Our target is a dinitrogenase iron-molybdenum cofactor biosynthesis domain-containing protein from Archaea; the chain shown may be just one domain of it.

Target sequence: MTGDKGRVAISATGASIEGEMDHHFGRCRCFAIAEGEHMLTIENTARDASEGAGVKAAQLMIDNRVDVVITGSLGPKASQVLEEAGIRSFVGISGKVADVLERYRKGRLEASSGDSRDRDVQRKDRDDSLRTH

The binder is a minibinder of 88 residues, and this is the first baseline.

Starting binder sequence: QRLEIEFLGSIGRVRFRTKKGNTIVYEINLGVVSKEDQRRFYRRMEALARKALANPDADAEELIREIEELFREISEFIEEARRRRRRQ

In silico complex, binder last:
């Protein structure tokens, strides 16, 4: 795709291209950052913060020039920081990192720019192909 | 600071542990390129590991730039290989 050159960060459980997503954005173990044909995995240094882990993790995305975040759960303060930085977010996503990345690149993920709690209430009718539910 | 190389099937991996204890892992799937090209890229990754071992006090940012340049080069090679397969 000619227009998609960005860095896509996926919250992950470990440094493995075949690994699984980690559910919580601020407390995940790692971020798998895909660019082109390769993946860069960094430790989430915000993971052990007593306060503001989500905001600190969002700053980590900014520091690593991330354009898109894919995760299971994203708090409202972290979501606001990402949004203000122009970083798109997809929440409520689970599965293997490689599968999720492929779905994103094929346009098979629903865009989200808010608190995962708010977005979950209104998302089940967005995709005409709800065959998996 | 340490730099370790792995091949896991067709996946090449470079693991870099900084002096501050942070770990950065670079991975790329080489399955679309020939075995000869896979070995060539592996040798280049090993050369970076040997350089890091020989220079334990070297600037981590410079080593990171070298790793990223190599992975960008490999990524571009793979993109071209995929384009040729689609045309044939």
């Amino acid at each position: 795709m000619t227009g998609d050159k960005g860095r896509v960060a996926i919250s992950a459980t470990g440094a493995s291209i075949e690994g699984e997503m980690d559910h919580h954005f601020g407390r995940c173990r790692c971020f798998a950052i895909a660019e082109g044909e390769h993946m860069l995995t960094i430790e989430n240094t915000a993971r052990d913060a007593s306060e503001g882990a989500g905001v600190k993790a969002a700053q980590l995305m900014i520091d690593n020039r991330v354009d898109v975040v894919i995760t299971g759960s994203l708090g409202p303060k972290a979501s606001q920081v990402l949004e203000e930085a122009g970083i798109r977010s997809f929440v409520g996503i689970s599965g293997k990192v490689a599968d999720v990345l492929e779905r994103y690149r094929k346009g098979r993920l629903e865009a989200s720019s808010g608190d995962s709690r708010d977005r979950d209430v209104q998302r089940k009718d967005r995709d005409d192909s709800l065959r998996t539910h | 600071q340490r730099l370790e190389i792995e091949f896991l099937g067709s996946i090449g991996r470079v693991r870099f542990r900084t002096k501050k204890g942070n770990t950065i892992v670079y991975e790329i799937n080489l399955g679309v390129v020939s075995k000869e090209d896979q070995r060539r890229f592996y040798r280049r990754m090993e050369a970076l590991a040997r350089k890091a071992l020989a220079n334990p006090d070297a600037d981590a940012e410079e080593l990171i730039r070298e790793i990223e340049e190599l992975f960008r080069e490999i990524s571009e090679f793979i993109e071209e290989a995929r384009r040729r397969r689609r045309r044939q």

Now look at the site. On the target it combines a strand stretch, E35 and H38 to E43, with loop residues A15 to E18, G36 and E37. It is a mixed surface: acidic at E18, E35, E37 and E43, greasy at M39, L40 and I42. The binder's strand 3 lies along it, with backbone H-bonds from V25 to T41 and from E27 to M39. Helix 2 brings F71, S75, I78 and R82 to H38 and E37.

Every structure and every binding change here is computed; nothing was measured at a bench. Each step tests swaps on the baseline, the best design so far.

## Step 1: G21D + S75N

Q: Binder G21, on strand 3, just brushes the target's E43. S75, on helix 2, packs against E37 and H-bonds to its backbone. Is the predicted binding of the binder to the target lower or higher after G21D + S75N?

A: Lower, by a wide margin in the model. It no longer finds a docking it trusts, so there are no new contacts to read. D21 would bring a negative charge near acidic E43, which may be part of the cost, but N75 could matter as much. The baseline stands.

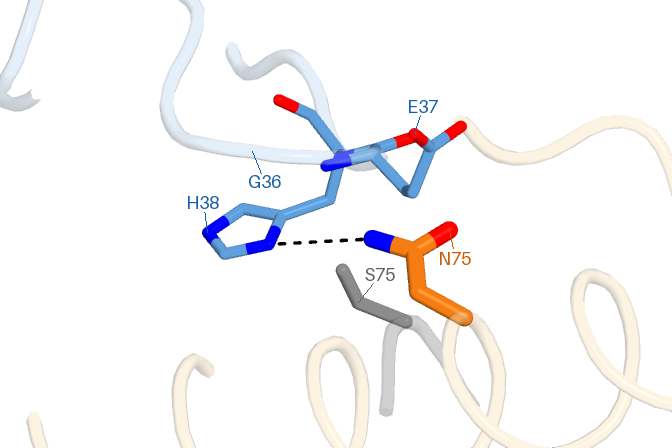
Close-up of S75N near the target's G36, E37 and H38, with the old side chain gray, the new one orange and the target's residues blue. Here and below, any dashes link polar atoms that lie close in one sampled model; some don't hold up in repeat predictions, and the text doesn't count them.

## Step 2: V25I + E27N + I28M + E79M

Q: On strand 3, V25 packs on A15, E27 packs on S16 and H-bonds to the backbone of I17, and I28 packs on E37 and H38. On helix 2, E79 sits near E37, like charge facing like. Suppose V25I + E27N + I28M + E79M were introduced into the binder. What would happen to its binding?

A: It would probably weaken, and heavily. The predicted docking falls apart. N27 is shorter than E27 and uncharged, so it may not replace the old contact with I17; still, four swaps came together and none can be blamed alone. The baseline stands.

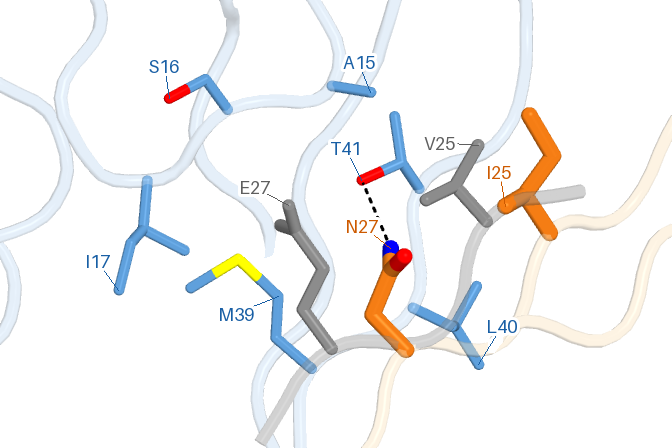
Close-up of V25I and E27N, with the target's A15, S16, I17, M39, L40 and T41.

## Step 3: I24V + Y26F + F71Y + I78K

Q: I24 and Y26, on strand 3, both pack on the target's L40. On helix 2, F71 packs on H38 and I78 on E37. Before I put I24V + Y26F + F71Y + I78K on the order sheet, tell me: does it hurt binding to the target?

A: Yes, predicted binding suffers badly, and no reliable placement remains. That is a puzzle, since K78 would carry a positive charge towards acidic E37. The contacts don't explain the result, and the baseline stands.

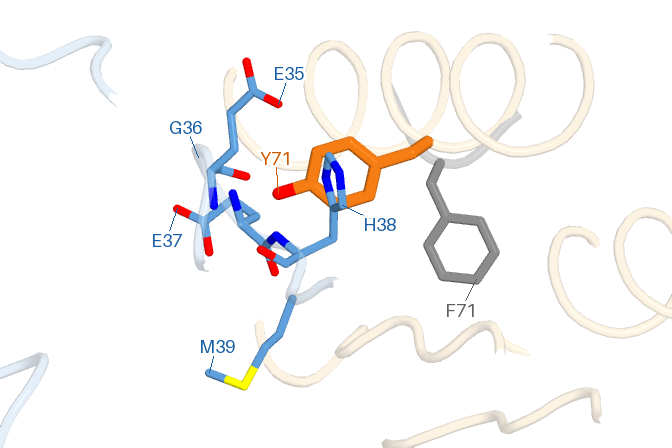
Close-up of F71Y, laid onto the earlier design's pose, with the target's E35, G36, E37, H38 and M39.

## Step 4: N22Q + T23V + Y26W + D57N

Q: N22 grazes the target's E43 and T45, T23 packs on E43, and Y26 packs on L40, all from strand 3. D57, in a loop, has no steady contact. How would you describe the impact of N22Q + T23V + Y26W + D57N on binding?

A: Positive, most likely, and plainly so. V23 now lightly touches T41, I42 and E43, W26 still packs on L40, and neither Q22 nor N57 holds a steady contact. R82 stops packing on E37. V23 is greasier than T23, which may suit I42, but the step doesn't isolate it. All four swaps are carried into the new baseline.

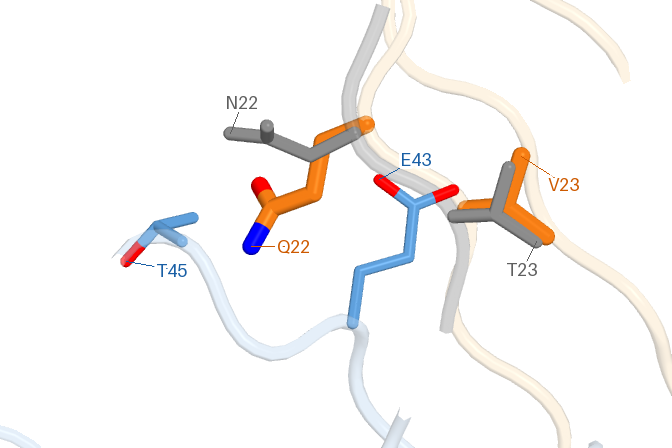
Close-up of N22Q and T23V, with the target's E43 and T45.

## Step 5: I28K + F71H

Q: I28, on strand 3, packs on the target's E37 and H38; F71, on helix 2, packs on H38. Is predicted binding lower or higher after I28K + F71H?

A: Lower, by a large step, with no docking the model stands behind. Both swaps put polar side chains where greasy ones packed, a likely cost. Polarity can't be the whole story at 28, though, since greasy M28 was also in a failing set. The baseline stands.

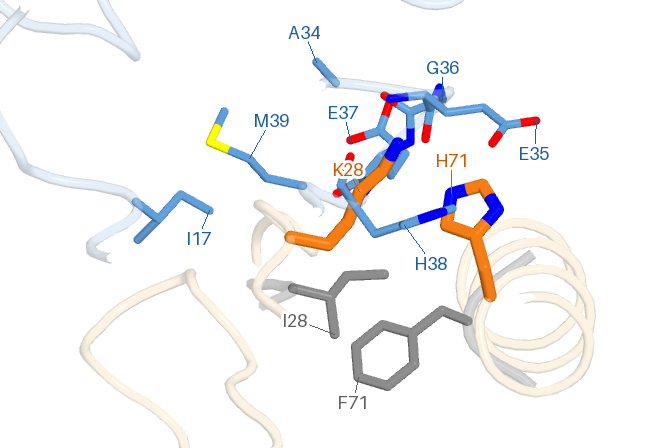
Close-up of I28K and F71H, laid onto the earlier design's pose, with the target's I17, A34, E35, G36, E37, H38 and M39.

## Step 6: W26Y + L53A + E69R + E79Q

Q: W26 packs on the target's L40. L53 and E69, on the helices, have no steady contact. E79 sits close to D4 and E37, acid near acid. Suppose all four swaps, W26Y + L53A + E69R + E79Q, were made. What would happen to binding?

A: Probably little change at all. Y26 packs on L40 as W26 did, and Q79 packs on E37. Losing a like-charge clash might be expected to help, yet no net gain is predicted. The baseline stays.

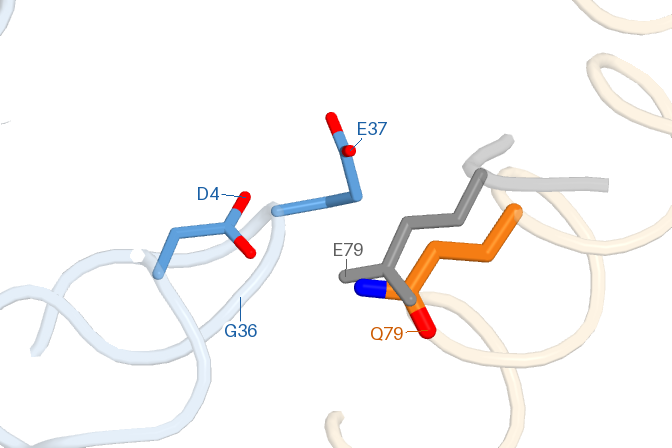
Close-up of E79Q, with the target's D4, G36 and E37.

## Step 7: E27Y + N29S + F71Y + E79F

Q: E27 packs on S16 and I17 and H-bonds to I17's backbone. N29 only grazes I17, F71 packs on H38, and E79 sits near D4 and E37. Before I order E27Y + N29S + F71Y + E79F, tell me: does it hurt binding?

A: Yes, predicted binding suffers, though here the model still gives a pose, a shifted one. Y71 gains an H-bond to E37's backbone, S29 gains a backbone H-bond with E37, and W26 reaches H38. Against that, Y27 loses the side-chain H-bond to I17, S75 loses its H-bond to E37, and I24 no longer packs on L40. New contacts evidently don't guarantee a gain. The baseline stands.

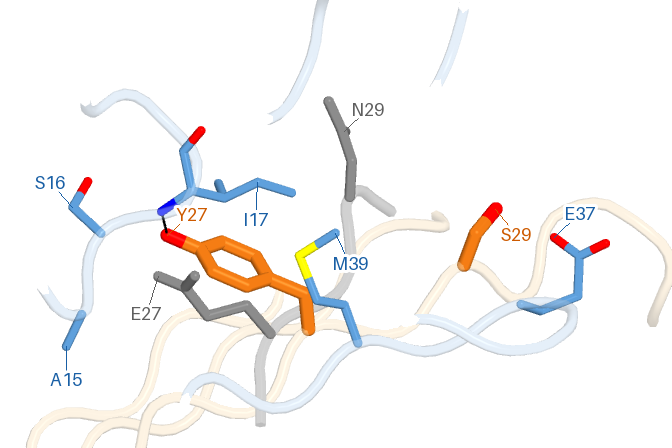
Close-up of E27Y and N29S, with the target's A15, S16, I17, E37 and M39.

## Step 8: I24L + E27M + S75V + E79Q

Q: I24 packs on L40, and E27 holds S16 and I17. S75 H-bonds to H38 and to E37's backbone, while E79 sits near D4 and E37. How would you describe the impact of I24L + E27M + S75V + E79Q on binding?

A: Negative, most likely, and strongly so; the docking is lost. M27 and V75 can't make the side-chain H-bonds that E27 and S75 made, a likely cost. The baseline stands.

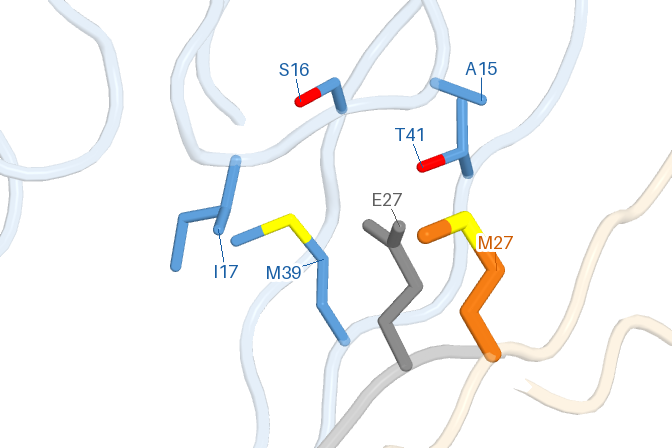
Close-up of E27M, with the target's A15, S16, I17, M39 and T41.

## Step 9: V25A + E27A

Q: V25 packs on the target's A15, and E27 packs on S16 and I17 and H-bonds to I17's backbone. Both also pair with the target through their own backbones. Is predicted binding lower or higher after V25A + E27A?

A: Lower, and by a lot. This time the contacts can be read. Both backbone H-bonds survive, to T41 and M39, but A25 loses the packing on A15, and A27 keeps only its packing on I17. The likely reason is size: alanine is too small to fill either place. The baseline stands.

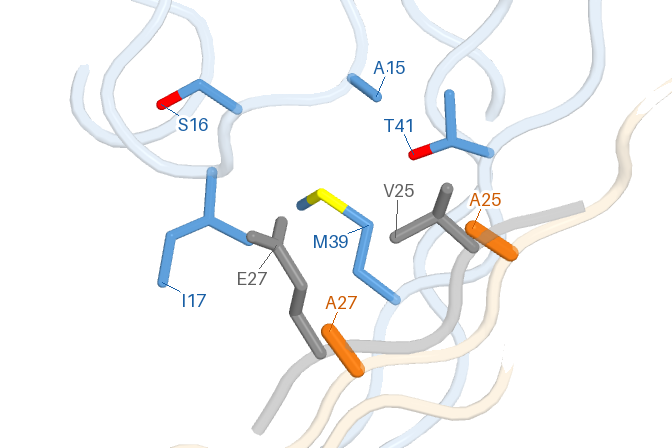
Close-up of V25A and E27A, with the target's A15, S16, I17, M39 and T41.

## Step 10: Q22R + E79Q

Q: Q22 has no steady contact, and E79 sits near the target's D4 and E37. Suppose Q22R + E79Q were introduced. What would happen to binding?

A: Probably little change at all. R22 finds no steady partner, and Q79 packs on E37, as in step 6. The baseline stays.

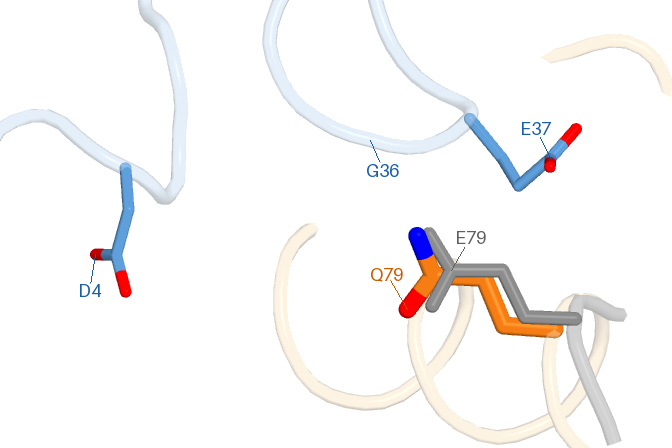
Close-up of E79Q, with the target's D4, G36 and E37.

## Step 11: E27R + R72Y

Q: E27 packs on S16 and I17 and H-bonds to I17's backbone; R72, on helix 2, brushes E35 and H38. Before E27R + R72Y goes on the order sheet: does it hurt binding to the target?

A: Yes, predicted binding drops sharply, and no trusted docking is left. R27 reverses the charge at 27, a plausible cost, but Y72 is a suspect too. The baseline stands.

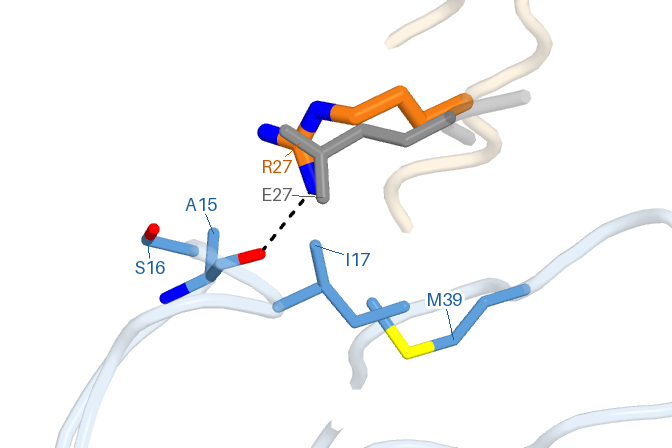
Close-up of E27R, with the target's A15, S16, I17 and M39.

## Step 12: V23Y + E27L

Q: V23 lightly touches T41, I42 and E43, and E27 holds S16 and I17 as before. How would you describe the impact of V23Y + E27L on binding?

A: Negative, most likely, and large, with the docking lost again. L27 is greasy and can't offer the side-chain H-bond E27 made; Y23's share is unknown. The baseline stands.

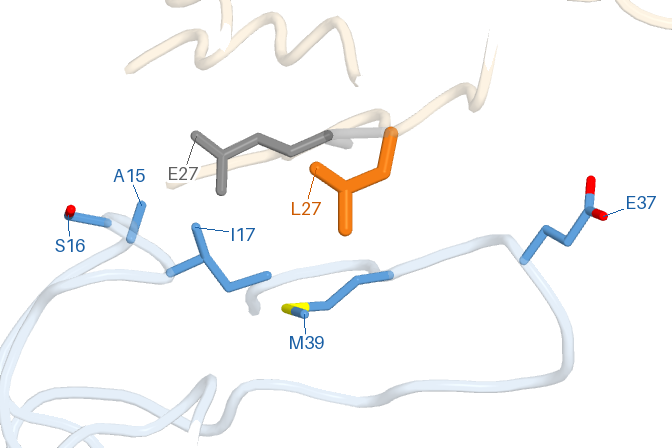
Close-up of E27L, with the target's A15, S16, I17, E37 and M39.

## Step 13: I5V + I78V

Q: I5, on strand 1, has no steady contact; I78, on helix 2, packs on the target's E37. Is predicted binding lower or higher after I5V + I78V?

A: Higher, plainly. V78 still packs on E37, and E79 no longer sits so close to that acid. Easing that like-charge contact may help, though the neutral E79Q steps caution against leaning on it. Both swaps join the baseline.

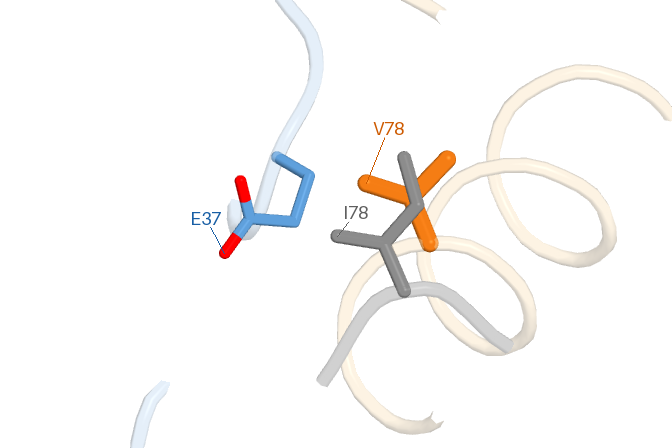
Close-up of I78V, with the target's E37.

## Step 14: I24L + E79A

Q: I24 packs on the target's L40, and E79 now only grazes E37. Suppose I24L + E79A were introduced. What would happen to binding?

A: It would likely improve, again plainly. L24 packs on both L40 and I42, greasy against greasy, which is the likelier source of the gain; A79 merely grazes E37. Both swaps are carried forward.

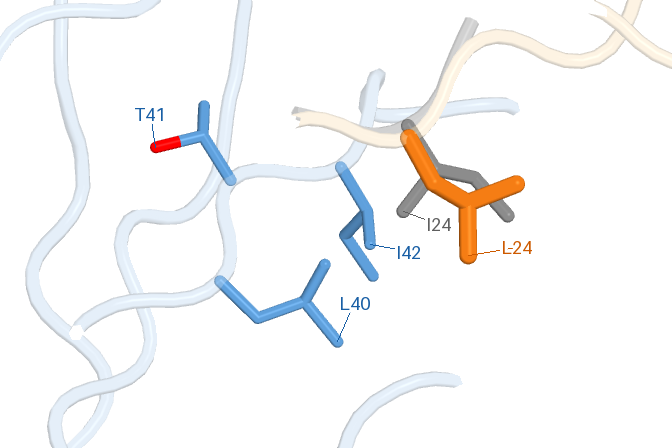
Close-up of I24L, with the target's L40, T41 and I42.

## Step 15: V23H + E27I + I28R + F71L

Q: In the present baseline V23 packs on E43, E27 on I17, I28 on E37 and H38, and F71 on H38. Before I order V23H + E27I + I28R + F71L, tell me: does it hurt binding?

A: Yes, predicted binding suffers greatly, and the docking goes. L71 gives up the aromatic ring facing H38, one possible cost among four swaps. The baseline stands.

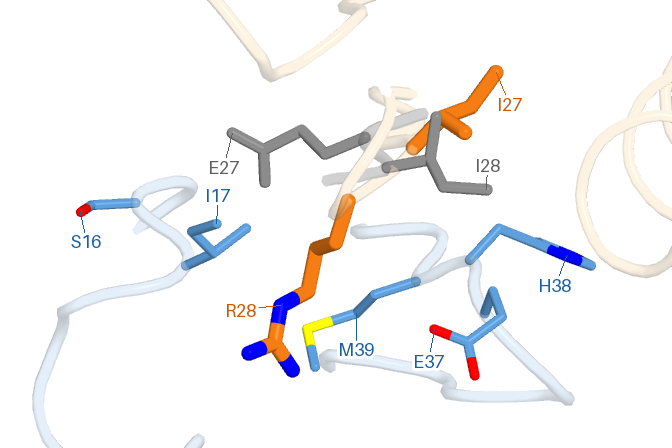
Close-up of E27I and I28R, with the target's S16, I17, E37, H38 and M39.

## Step 16: L24I + E27M + R72Y + R82E

Q: L24 packs on L40 and I42, E27 on I17, and R72 brushes E35 and H38. R82, on helix 2, forms a salt bridge with E37. How would you describe the impact of L24I + E27M + R72Y + R82E on binding?

A: Negative, most likely, by a wide margin, with no dependable pose. E82 would set acid against acid at E37, probably a real cost, though not separable from the rest. The baseline stands.

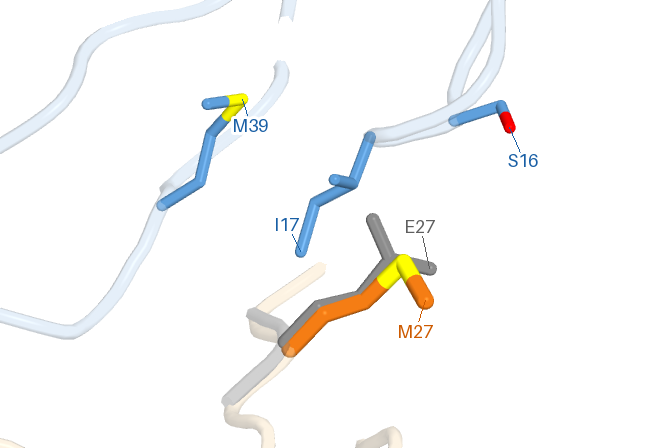
Close-up of E27M, laid onto the earlier design's pose, with the target's S16, I17 and M39.

## Step 17: W26Y + E66A

Q: W26 packs on the target's L40, and E66, on helix 2, has no steady contact. Is predicted binding lower or higher after W26Y + E66A?

A: Neither; essentially the same. Y26 packs on L40 too, so either aromatic ring seems to serve. The baseline stays.

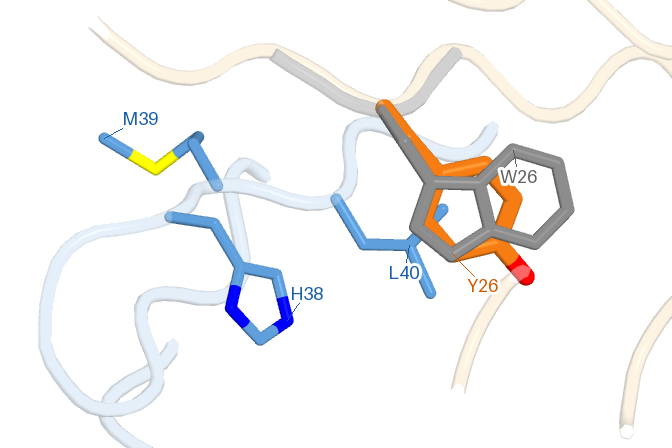
Close-up of W26Y, with the target's H38, M39 and L40.

## Step 18: V25G + R72Y

Q: V25 packs on A15 and shares a backbone H-bond with T41; R72 brushes E35 and H38. Suppose V25G + R72Y were introduced. What would happen to binding?

A: It would probably weaken, and heavily, even though Y72 gains an H-bond to E35 and packs on E35 and H38. G25 keeps its backbone H-bond but has no side chain to pack on A15, the likelier loss. The baseline stands.

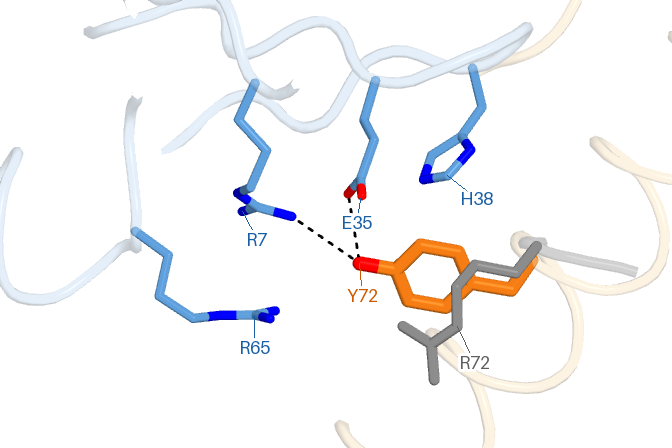
Close-up of R72Y, with the target's R7, E35, H38 and R65.

## The best design

The best design is the baseline left after step 14. It carries I5V, N22Q, T23V, I24L, Y26W, D57N, I78V and E79A, and its binding is predicted to be far better than the starting binder's.

Final binder sequence: QRLEVEFLGSIGRVRFRTKKGQVLVWEINLGVVSKEDQRRFYRRMEALARKALANPNADAEELIREIEELFREISEFVAEARRRRRRQ

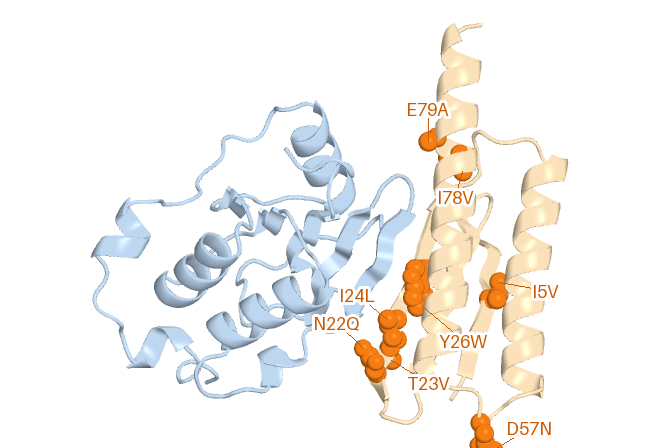
The whole final complex, with the target pale blue, the binder pale orange and the side chains that differ from the start as orange spheres.

## What this target wants from a binder

The predictions favor a strand laid along M39 to T41, with a helix over E37 and H38. On the strand, 24 wants a greasy side chain, with L reaching both L40 and I42, and 26 wants an aromatic one, W or Y. At 23, V sits in the best design, while Y and H appeared only in failing sets. At 25, keep V: I, A and G all came with large losses, and A and G lost the packing on A15.

Keep E at 27. N, Y, M, A, R, L and I all came in sets predicted to be worse, though never alone. Keep I at 28, where M, K and R fared no better, again in company.

On the helix, F71 suits H38, S75 suits the backbone of E37, and R82 offers E37 an opposite charge. Their replacements all fell in losing sets, so the case for each is suggestive rather than proven. Position 78 accepts a greasy V, and 79 needs no acid: Q looks neutral, and A sits in the best design.

What to avoid? Added negative charge near E37 or E43, side chains too small to fill 25 and 27, and trust in a new contact for its own sake: Y72 gained several in a step that lost heavily.